The target was a bacterial nuclear transport factor 2 family protein, with the sequence: MSRENVELVRTLYEVWNGRKGREGVIAFLAEDFEFVNPHYALESGTRHGHAGWSQAMDNLDEAFEHHGHEVDEVRDLGDRVLCFTTFVAQTNPDIAAFRQDEPQLWSLRDGKVIRLQWFHDRAEALQAAGLSE

The starting binder was a nanobody (VHH), with the sequence: QVQLQESGGGSVQPGGSLTLSCAASGYTFSDYFMGWFRQAPGKENEGVAAINRSGSRTTYADSVKGRFTISRDNAKDTVYLRMNSLKPEDTAIYYCASTLSYMYLGSSNSYWGQGTQVTVSS

A model of the two together, with the target as the first chain:
Amino acid sequence: MSRENVELVRTLYEVWNGRKGREGVIAFLAEDFEFVNPHYALESGTRHGHAGWSQAMDNLDEAFEHHGHEVDEVRDLGDRVLCFTTFVAQTNPDIAAFRQDEPQLWSLRDGKVIRLQWFHDRAEALQAAGLSE
Amino acid sequence: QVQLQESGGGSVQPGGSLTLSCAASGYTFSDYFMGWFRQAPGKENEGVAAINRSGSRTTYADSVKGRFTISRDNAKDTVYLRMNSLKPEDTAIYYCASTLSYMYLGSSNSYWGQGTQVTVSS
Repeated sequence: MSRENVELVRTLYEVWNGRKGREGVIAFLAEDFEFVNPHYALESGTRHGHAGWSQAMDNLDEAFEHHGHEVDEVRDLGDRVLCFTTFVAQTNPDIAAFRQDEPQLWSLRDGKVIRLQWFHDRAEALQAAGLSE
Repeated sequence: QVQLQESGGGSVQPGGSLTLSCAASGYTFSDYFMGWFRQAPGKENEGVAAINRSGSRTTYADSVKGRFTISRDNAKDTVYLRMNSLKPEDTAIYYCASTLSYMYLGSSNSYWGQGTQVTVSS
């Protein structure tokens, strides 16, 4: 179950980073999915369901012509998967890529994602996951 | 020199309404996502509402949904926050913010106003 969750999340990132990105990810998401932004984000708070995912991705696609996540480290937490990623994006292909650490915490139930949270840094993500290192 | 200037703050009784304005200058306002943040005494800064470049999409913190409305007028380089059904918990300094980066309010891609006080008390 936990190994399968890690593989599901790795596959999800491959889909998200691919040509059909945001639409392909919907197949992984439960109907009661929650996309949780931290309080310090411009779009703070929780978006719900597949519609909430699509709304968040509309803004991301508007801001950046190209974007994706490089997966640097994965921690198997059973029903949760903690990923240390680098968000990589460009407003224009002629400009150097914007790069930012973006740990992400995935929660899963019965082979579907029920919650995604993201953070500015590693320490914050570890605390949210209940880890000390 | 970029400037964001908030106005419209003040004191109001619970259940009351206020509209905040944020006038922008010194940059191409229509290229930027805009948002409102607030900070109550002793609390962390929190995002309240955000709006995309054209104004066609808005988002709100869970605590203000249904009560607050963000809008923008790109011809006047101004973003607004209409606040209805105000509660004592809405007492804070309200700041407007402007960013190209959407998710990341870093120093080189983001601008902040100086804030306007909103106080909700009897």

The site comprised a target loop from His39 to Gly45, a helical stretch from Gln55 to Ala63 followed by Phe64, and strand residues including Phe87, Phe98 and Trp118. The binder's framework initially lay against the loop, CDR1 and CDR2 met the helix, and CDR3 reached the strands. Numbering is sequential along each chain, not by an antibody scheme. All structures and binding outcomes were computational estimates, and none was measured.

The first mutant, T58R with L100F, was predicted to reduce affinity sharply. Binder position 58 in CDR2 made no stable contact as either threonine or arginine. In CDR3, Leu100 had only grazed target Ala63, whereas Phe100 packed against target Thr91. Binder Thr59 gained a hydrogen bond to target Glu43, and binder Arg53 stopped packing against target Glu62. These modest differences did not explain so large a loss.

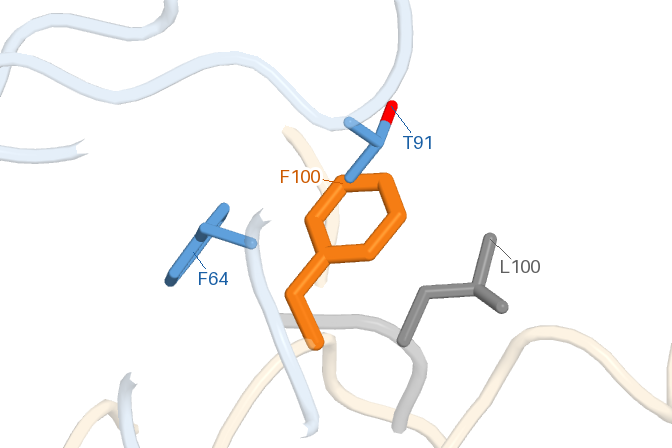
L100F is shown near target Phe64 and Thr91, with the old side chain in gray, the new one in orange and target residues in blue. Only one of the repeated predictions is pictured each time, with dashes for its possible hydrogen bonds; some don't hold up in repeat predictions, and the text doesn't count them.

Modeling suggested that, upon S101D and Y102I in CDR3, the binder gained affinity. Position 101 barely reached target Phe64 before or after. Ile102 gave up the tyrosine's hydrogen bond to target Glu43, kept its packing on Asn59, Leu60 and Ala63, and added Leu42. Binder Met103 gained packing on target Leu60 and Phe87 and a backbone hydrogen bond to His120, while binder Tyr104 lost target Phe87 and Glu102. A compact aliphatic residue may have suited this largely nonpolar patch, although neither mutation was isolated. Both were carried forward in the running best.

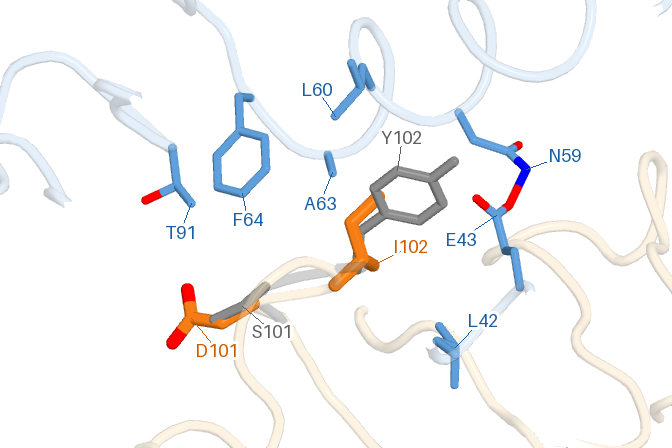
Y102I and S101D are shown with target Leu42, Glu43, Asn59, Leu60, Ala63 and Phe64.

Relative to the running best, I102E with L105P was likely to be highly detrimental to binding. No reliable pose was obtained. Both original CDR3 residues had packed on target Leu42, and Ile102 also on the helix. Glutamate would place a charge among nonpolar side chains, and proline would restrict the loop's backbone, so either could have been responsible.

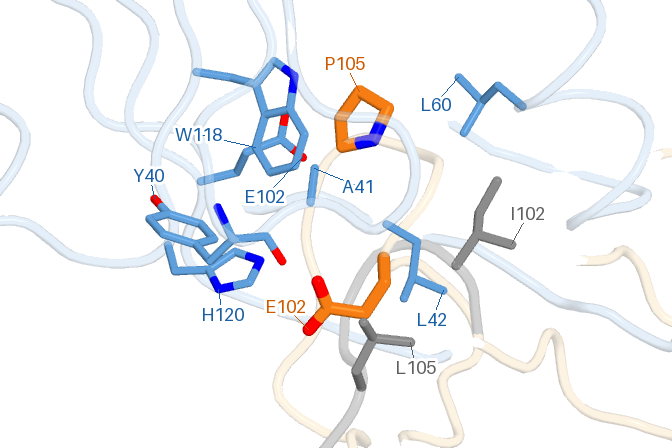
I102E and L105P are shown with target Tyr40, Ala41, Leu42, Leu60 and Trp118.

R57K with Y104P was predicted to leave a much poorer binder, and the complex could not be modeled with confidence. In CDR2, Arg57 had hydrogen-bonded to target Asn59 and the Asp58 backbone and formed a salt bridge with Glu62. Lysine keeps the charge but lacks the branched guanidinium group that can serve several partners. Proline also removed the aromatic ring that binder Tyr104 had set against target Phe98.

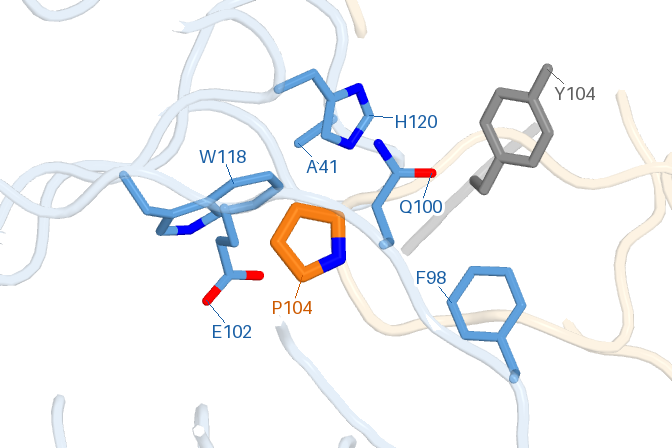
Y104P is laid onto the earlier design's pose, near target Phe98, Gln100 and Trp118.

For R57K with T59W, the predicted call was greatly reduced binding. The model gave no dependable pose. Besides altering the arginine that bridged the target helix, this mutant replaced binder Thr59, which had packed on target Glu43, with a bulky indole that may have crowded the target loop.

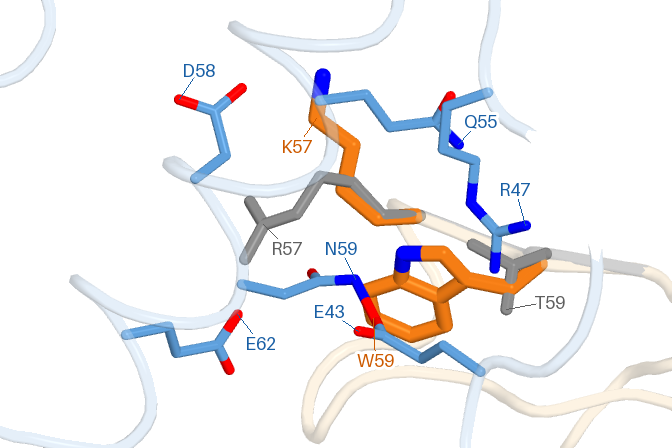
R57K and T59W are laid onto the earlier design's pose, with target Glu43, Asp58, Asn59 and Glu62.

R57K with M103P was a strongly affinity-reducing change in the model. The binder's placement was again uncertain. Met103 had packed on target Leu60, Phe87 and Trp118, with its backbone bonded to His120. Proline could neither reach as far nor donate a backbone hydrogen bond. R57K was common to these last mutants, but each paired it with a drastic substitution, so its own cost remained unknown.

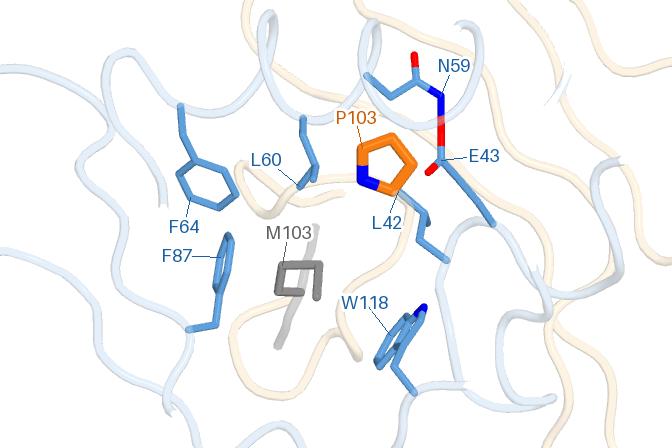
M103P is laid onto the earlier design's pose, near target Leu60, Phe64, Phe87 and Trp118.

Upon A50K and T99F, the binder was computed to lose much of its affinity. No convincing complex emerged. Ala50 in CDR2 had packed against target Leu42 and Glu43, while Thr99 in CDR3 had only brushed Leu42. Both replacements were much larger and may have obstructed the approach of the target loop, despite the chance for lysine to pair with Glu43.

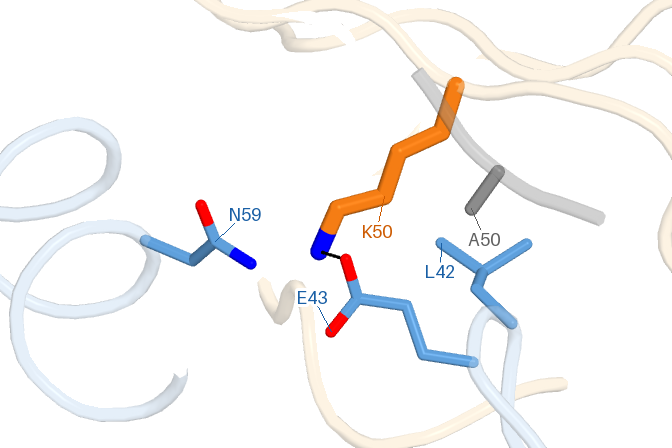
A50K is shown with target Leu42, Glu43 and Asn59.

A50Y with I102Y was likely detrimental to binding compared with the running best. Tyr50 kept the alanine's contacts and added target Asn59. The restored Tyr102 regained its hydrogen bond to target Glu43 but lost Leu42. Binder Tyr104 recovered its original partners, while Met103 lost target Leu60 and Phe87. This reversal, with Asp101 still present, suggested that residue 102 influenced how its neighbors sat, although Tyr50 may also have contributed to the loss.

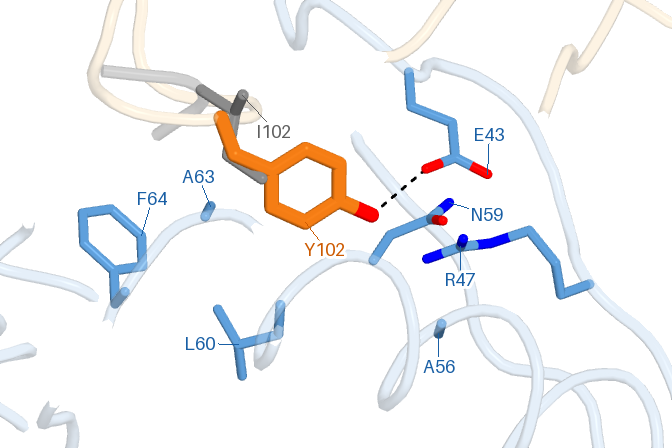
I102Y is shown with target Glu43, Asn59, Leu60, Ala63 and Phe64.

Against the running best, A50V with R53P was expected to give a far poorer binder. Its pose could not be established. Arg53 in CDR2 had held target Glu62 through a salt bridge and hydrogen bonds involving both backbones. Proline removed the charge and the backbone amide hydrogen, while valine added branching beside target Leu42. Size alone at position 50 was an unlikely explanation, since the Tyr50 mutant had kept a pose.

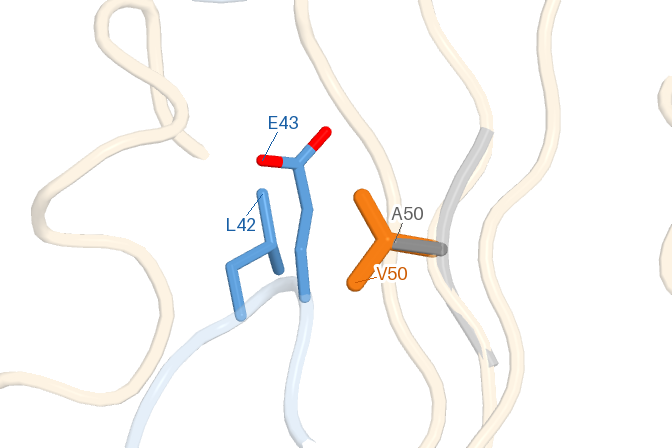
A50V is laid onto the earlier design's pose, beside target Leu42 and Glu43.

The prediction for F33Y with I102G was reduced binding. Phe33 in CDR1 had packed on target Asn59, Glu62 and Ala63. In a shifted pose, Tyr33 hydrogen-bonded to Glu62 and packed on Leu42 and Glu43. Gly102 exchanged the isoleucine's packing for a backbone hydrogen bond with target Glu43, and binder Gly47 lost its bond to target Ser44. The new polar contacts apparently did not compensate.

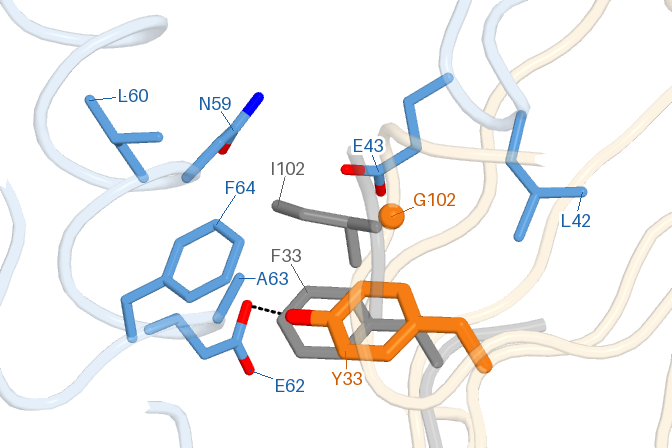
F33Y and I102G are shown with target Leu42, Glu43, Asn59, Glu62 and Ala63.

T58L with T59S in CDR2 was modeled as an affinity-enhancing change. Binder Thr58 had scarcely reached target Gln55, whereas Leu58 hydrogen-bonded to it through the backbone. Ser59 lost the threonine's packing on target Glu43 and lay only loosely near Glu43 and Arg47. Binder Asp101 now packed on target Phe64. Because the new bond came from the main chain, the benefit may have reflected a small repositioning of CDR2. Both mutations joined the running best.

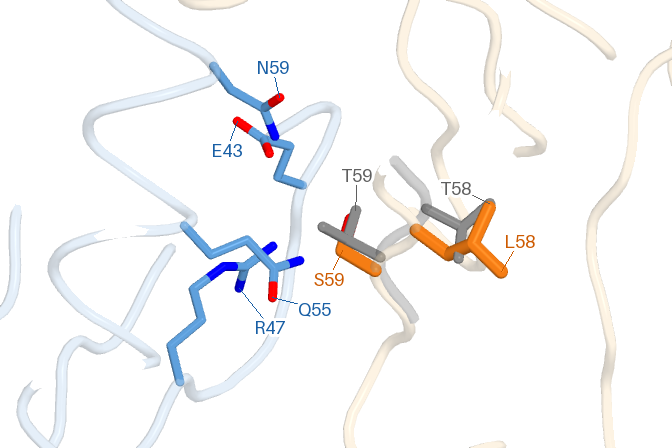
T58L and T59S are shown with target Glu43, Arg47, Gln55 and Asn59.

Modeling indicated that D101A with M103A cost the binder much of its affinity. No trustworthy pose remained. Asp101 had packed on target Phe64 and Phe98, and Met103 on Leu60, Phe64, Phe87 and Trp118. Trimming both to methyl groups probably left this aromatic-rich region of the target unfilled.

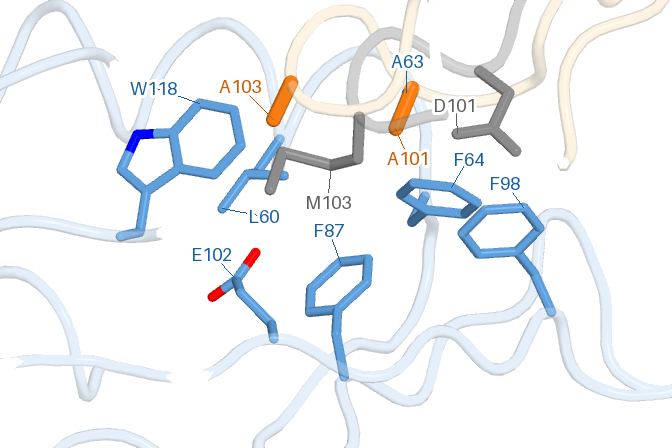
D101A and M103A are shown with target Leu60, Phe64, Phe87, Phe98 and Trp118.

S59T with M103S was likely to be very unfavorable for binding. The model could not place the binder reliably. Position 59, only lightly engaged as serine, returned to a threonine that earlier designs had accommodated. Suspicion therefore fell mainly on Ser103, which was short and polar where methionine had reached among the target's hydrophobic side chains. That reading also fitted the proline and alanine mutants.

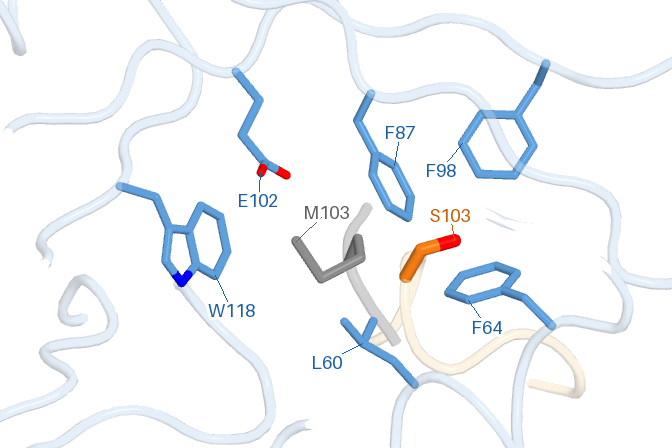
M103S is laid onto the earlier design's pose, near target Leu60, Phe64, Phe87 and Trp118.

R53W with I102Q was predicted to make the binder much weaker. No well-defined complex was found. Tryptophan could not reproduce the salt bridge from binder Arg53 to target Glu62. Glutamine brought a polar amide to where Ile102 had packed on target Leu42, Asn59, Leu60, Ala63 and Phe64. Either change could plausibly have disrupted the interface.

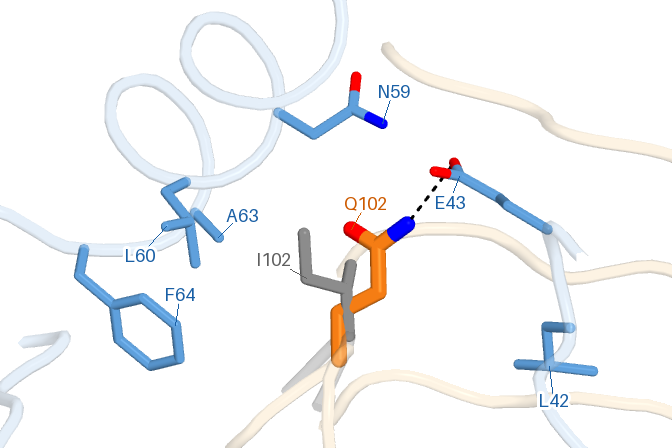
I102Q is shown with target Leu42, Asn59, Leu60, Ala63 and Phe64.

For F33Y with N52L, the computed result was a large drop in binding. Leu52 in CDR2 still packed on target Glu62 but could not form the asparagine's hydrogen bond. Tyr33 left target Asn59 and Glu62, packed on Leu42 and Ala63, and bonded to the Ala63 backbone. The pose shifted, and the framework lost contacts from binder Phe37 to target Ala41 and from binder Glu44 to target His39. The added hydroxyl may have encouraged the shift, since the earlier Tyr33 mutant had also moved.

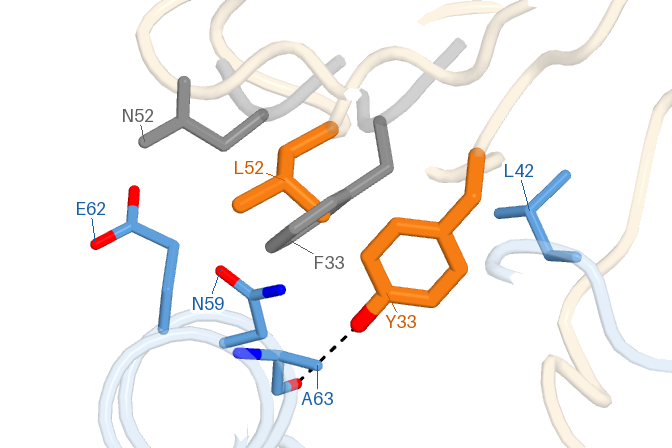
F33Y and N52L are shown with target Leu42, Asn59, Glu62 and Ala63.

F33Y with A50I was predicted to lower affinity severely. The binding mode could not be resolved. Binder Phe33 had rested on the target helix and Ala50 on target Leu42 and Glu43, and enlarging both may have prevented a close fit. Every mutant with Tyr33 or a replacement for Ala50 had fared worse, but always alongside another mutation.

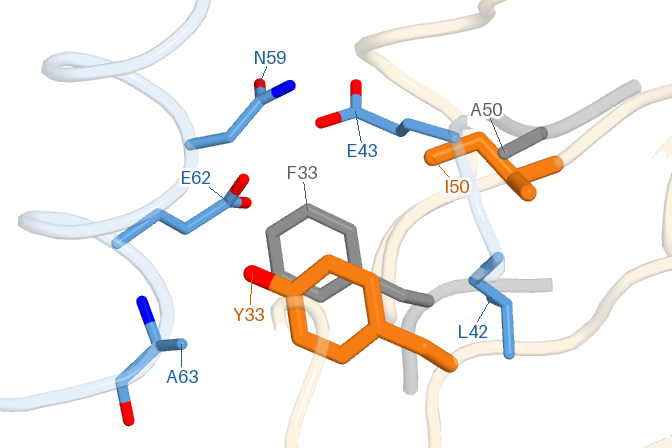
F33Y and A50I are shown with target Leu42, Glu43, Asn59, Glu62 and Ala63.

The best design overall carried T58L, T59S, S101D and Y102I. It had a confidently modeled interface and was predicted to bind far better than the starting nanobody.

Its sequence was: QVQLQESGGGSVQPGGSLTLSCAASGYTFSDYFMGWFRQAPGKENEGVAAINRSGSRLSYADSVKGRFTISRDNAKDTVYLRMNSLKPEDTAIYYCASTLDIMYLGSSNSYWGQGTQVTVSS

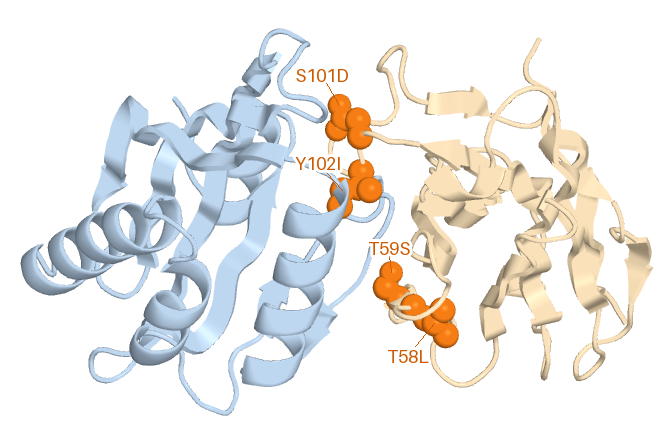
The final complex is shown with the target in pale blue, the binder in pale orange and the side chains that differ from the start as orange spheres.

The predictions favored nonpolar CDR3 side chains against the target's hydrophobic surface: a compact Ile102 on Leu42, Leu60 and Ala63, and a long, flexible Met103 reaching Phe64, Phe87 and Trp118. They favored hydrogen-bonding and positively charged partners for target Glu62, supplied by binder Asn52, Arg53 and Arg57, with binder Phe33 resting on the same helix. The preferred designs kept a small Ala50 beside target Leu42 and framework bonds from Glu44 and Gly47 to target His39. The best also had Leu58, Ser59 and Asp101 in the binder. Since all mutations came in pairs, preferences at single positions remained inferences. On that basis, the predictions argued against proline at contacting binder positions, polar residues or glycine at 102, short side chains at 103, tyrosine at 33, and replacing Ala50 or the residues that held target Glu62.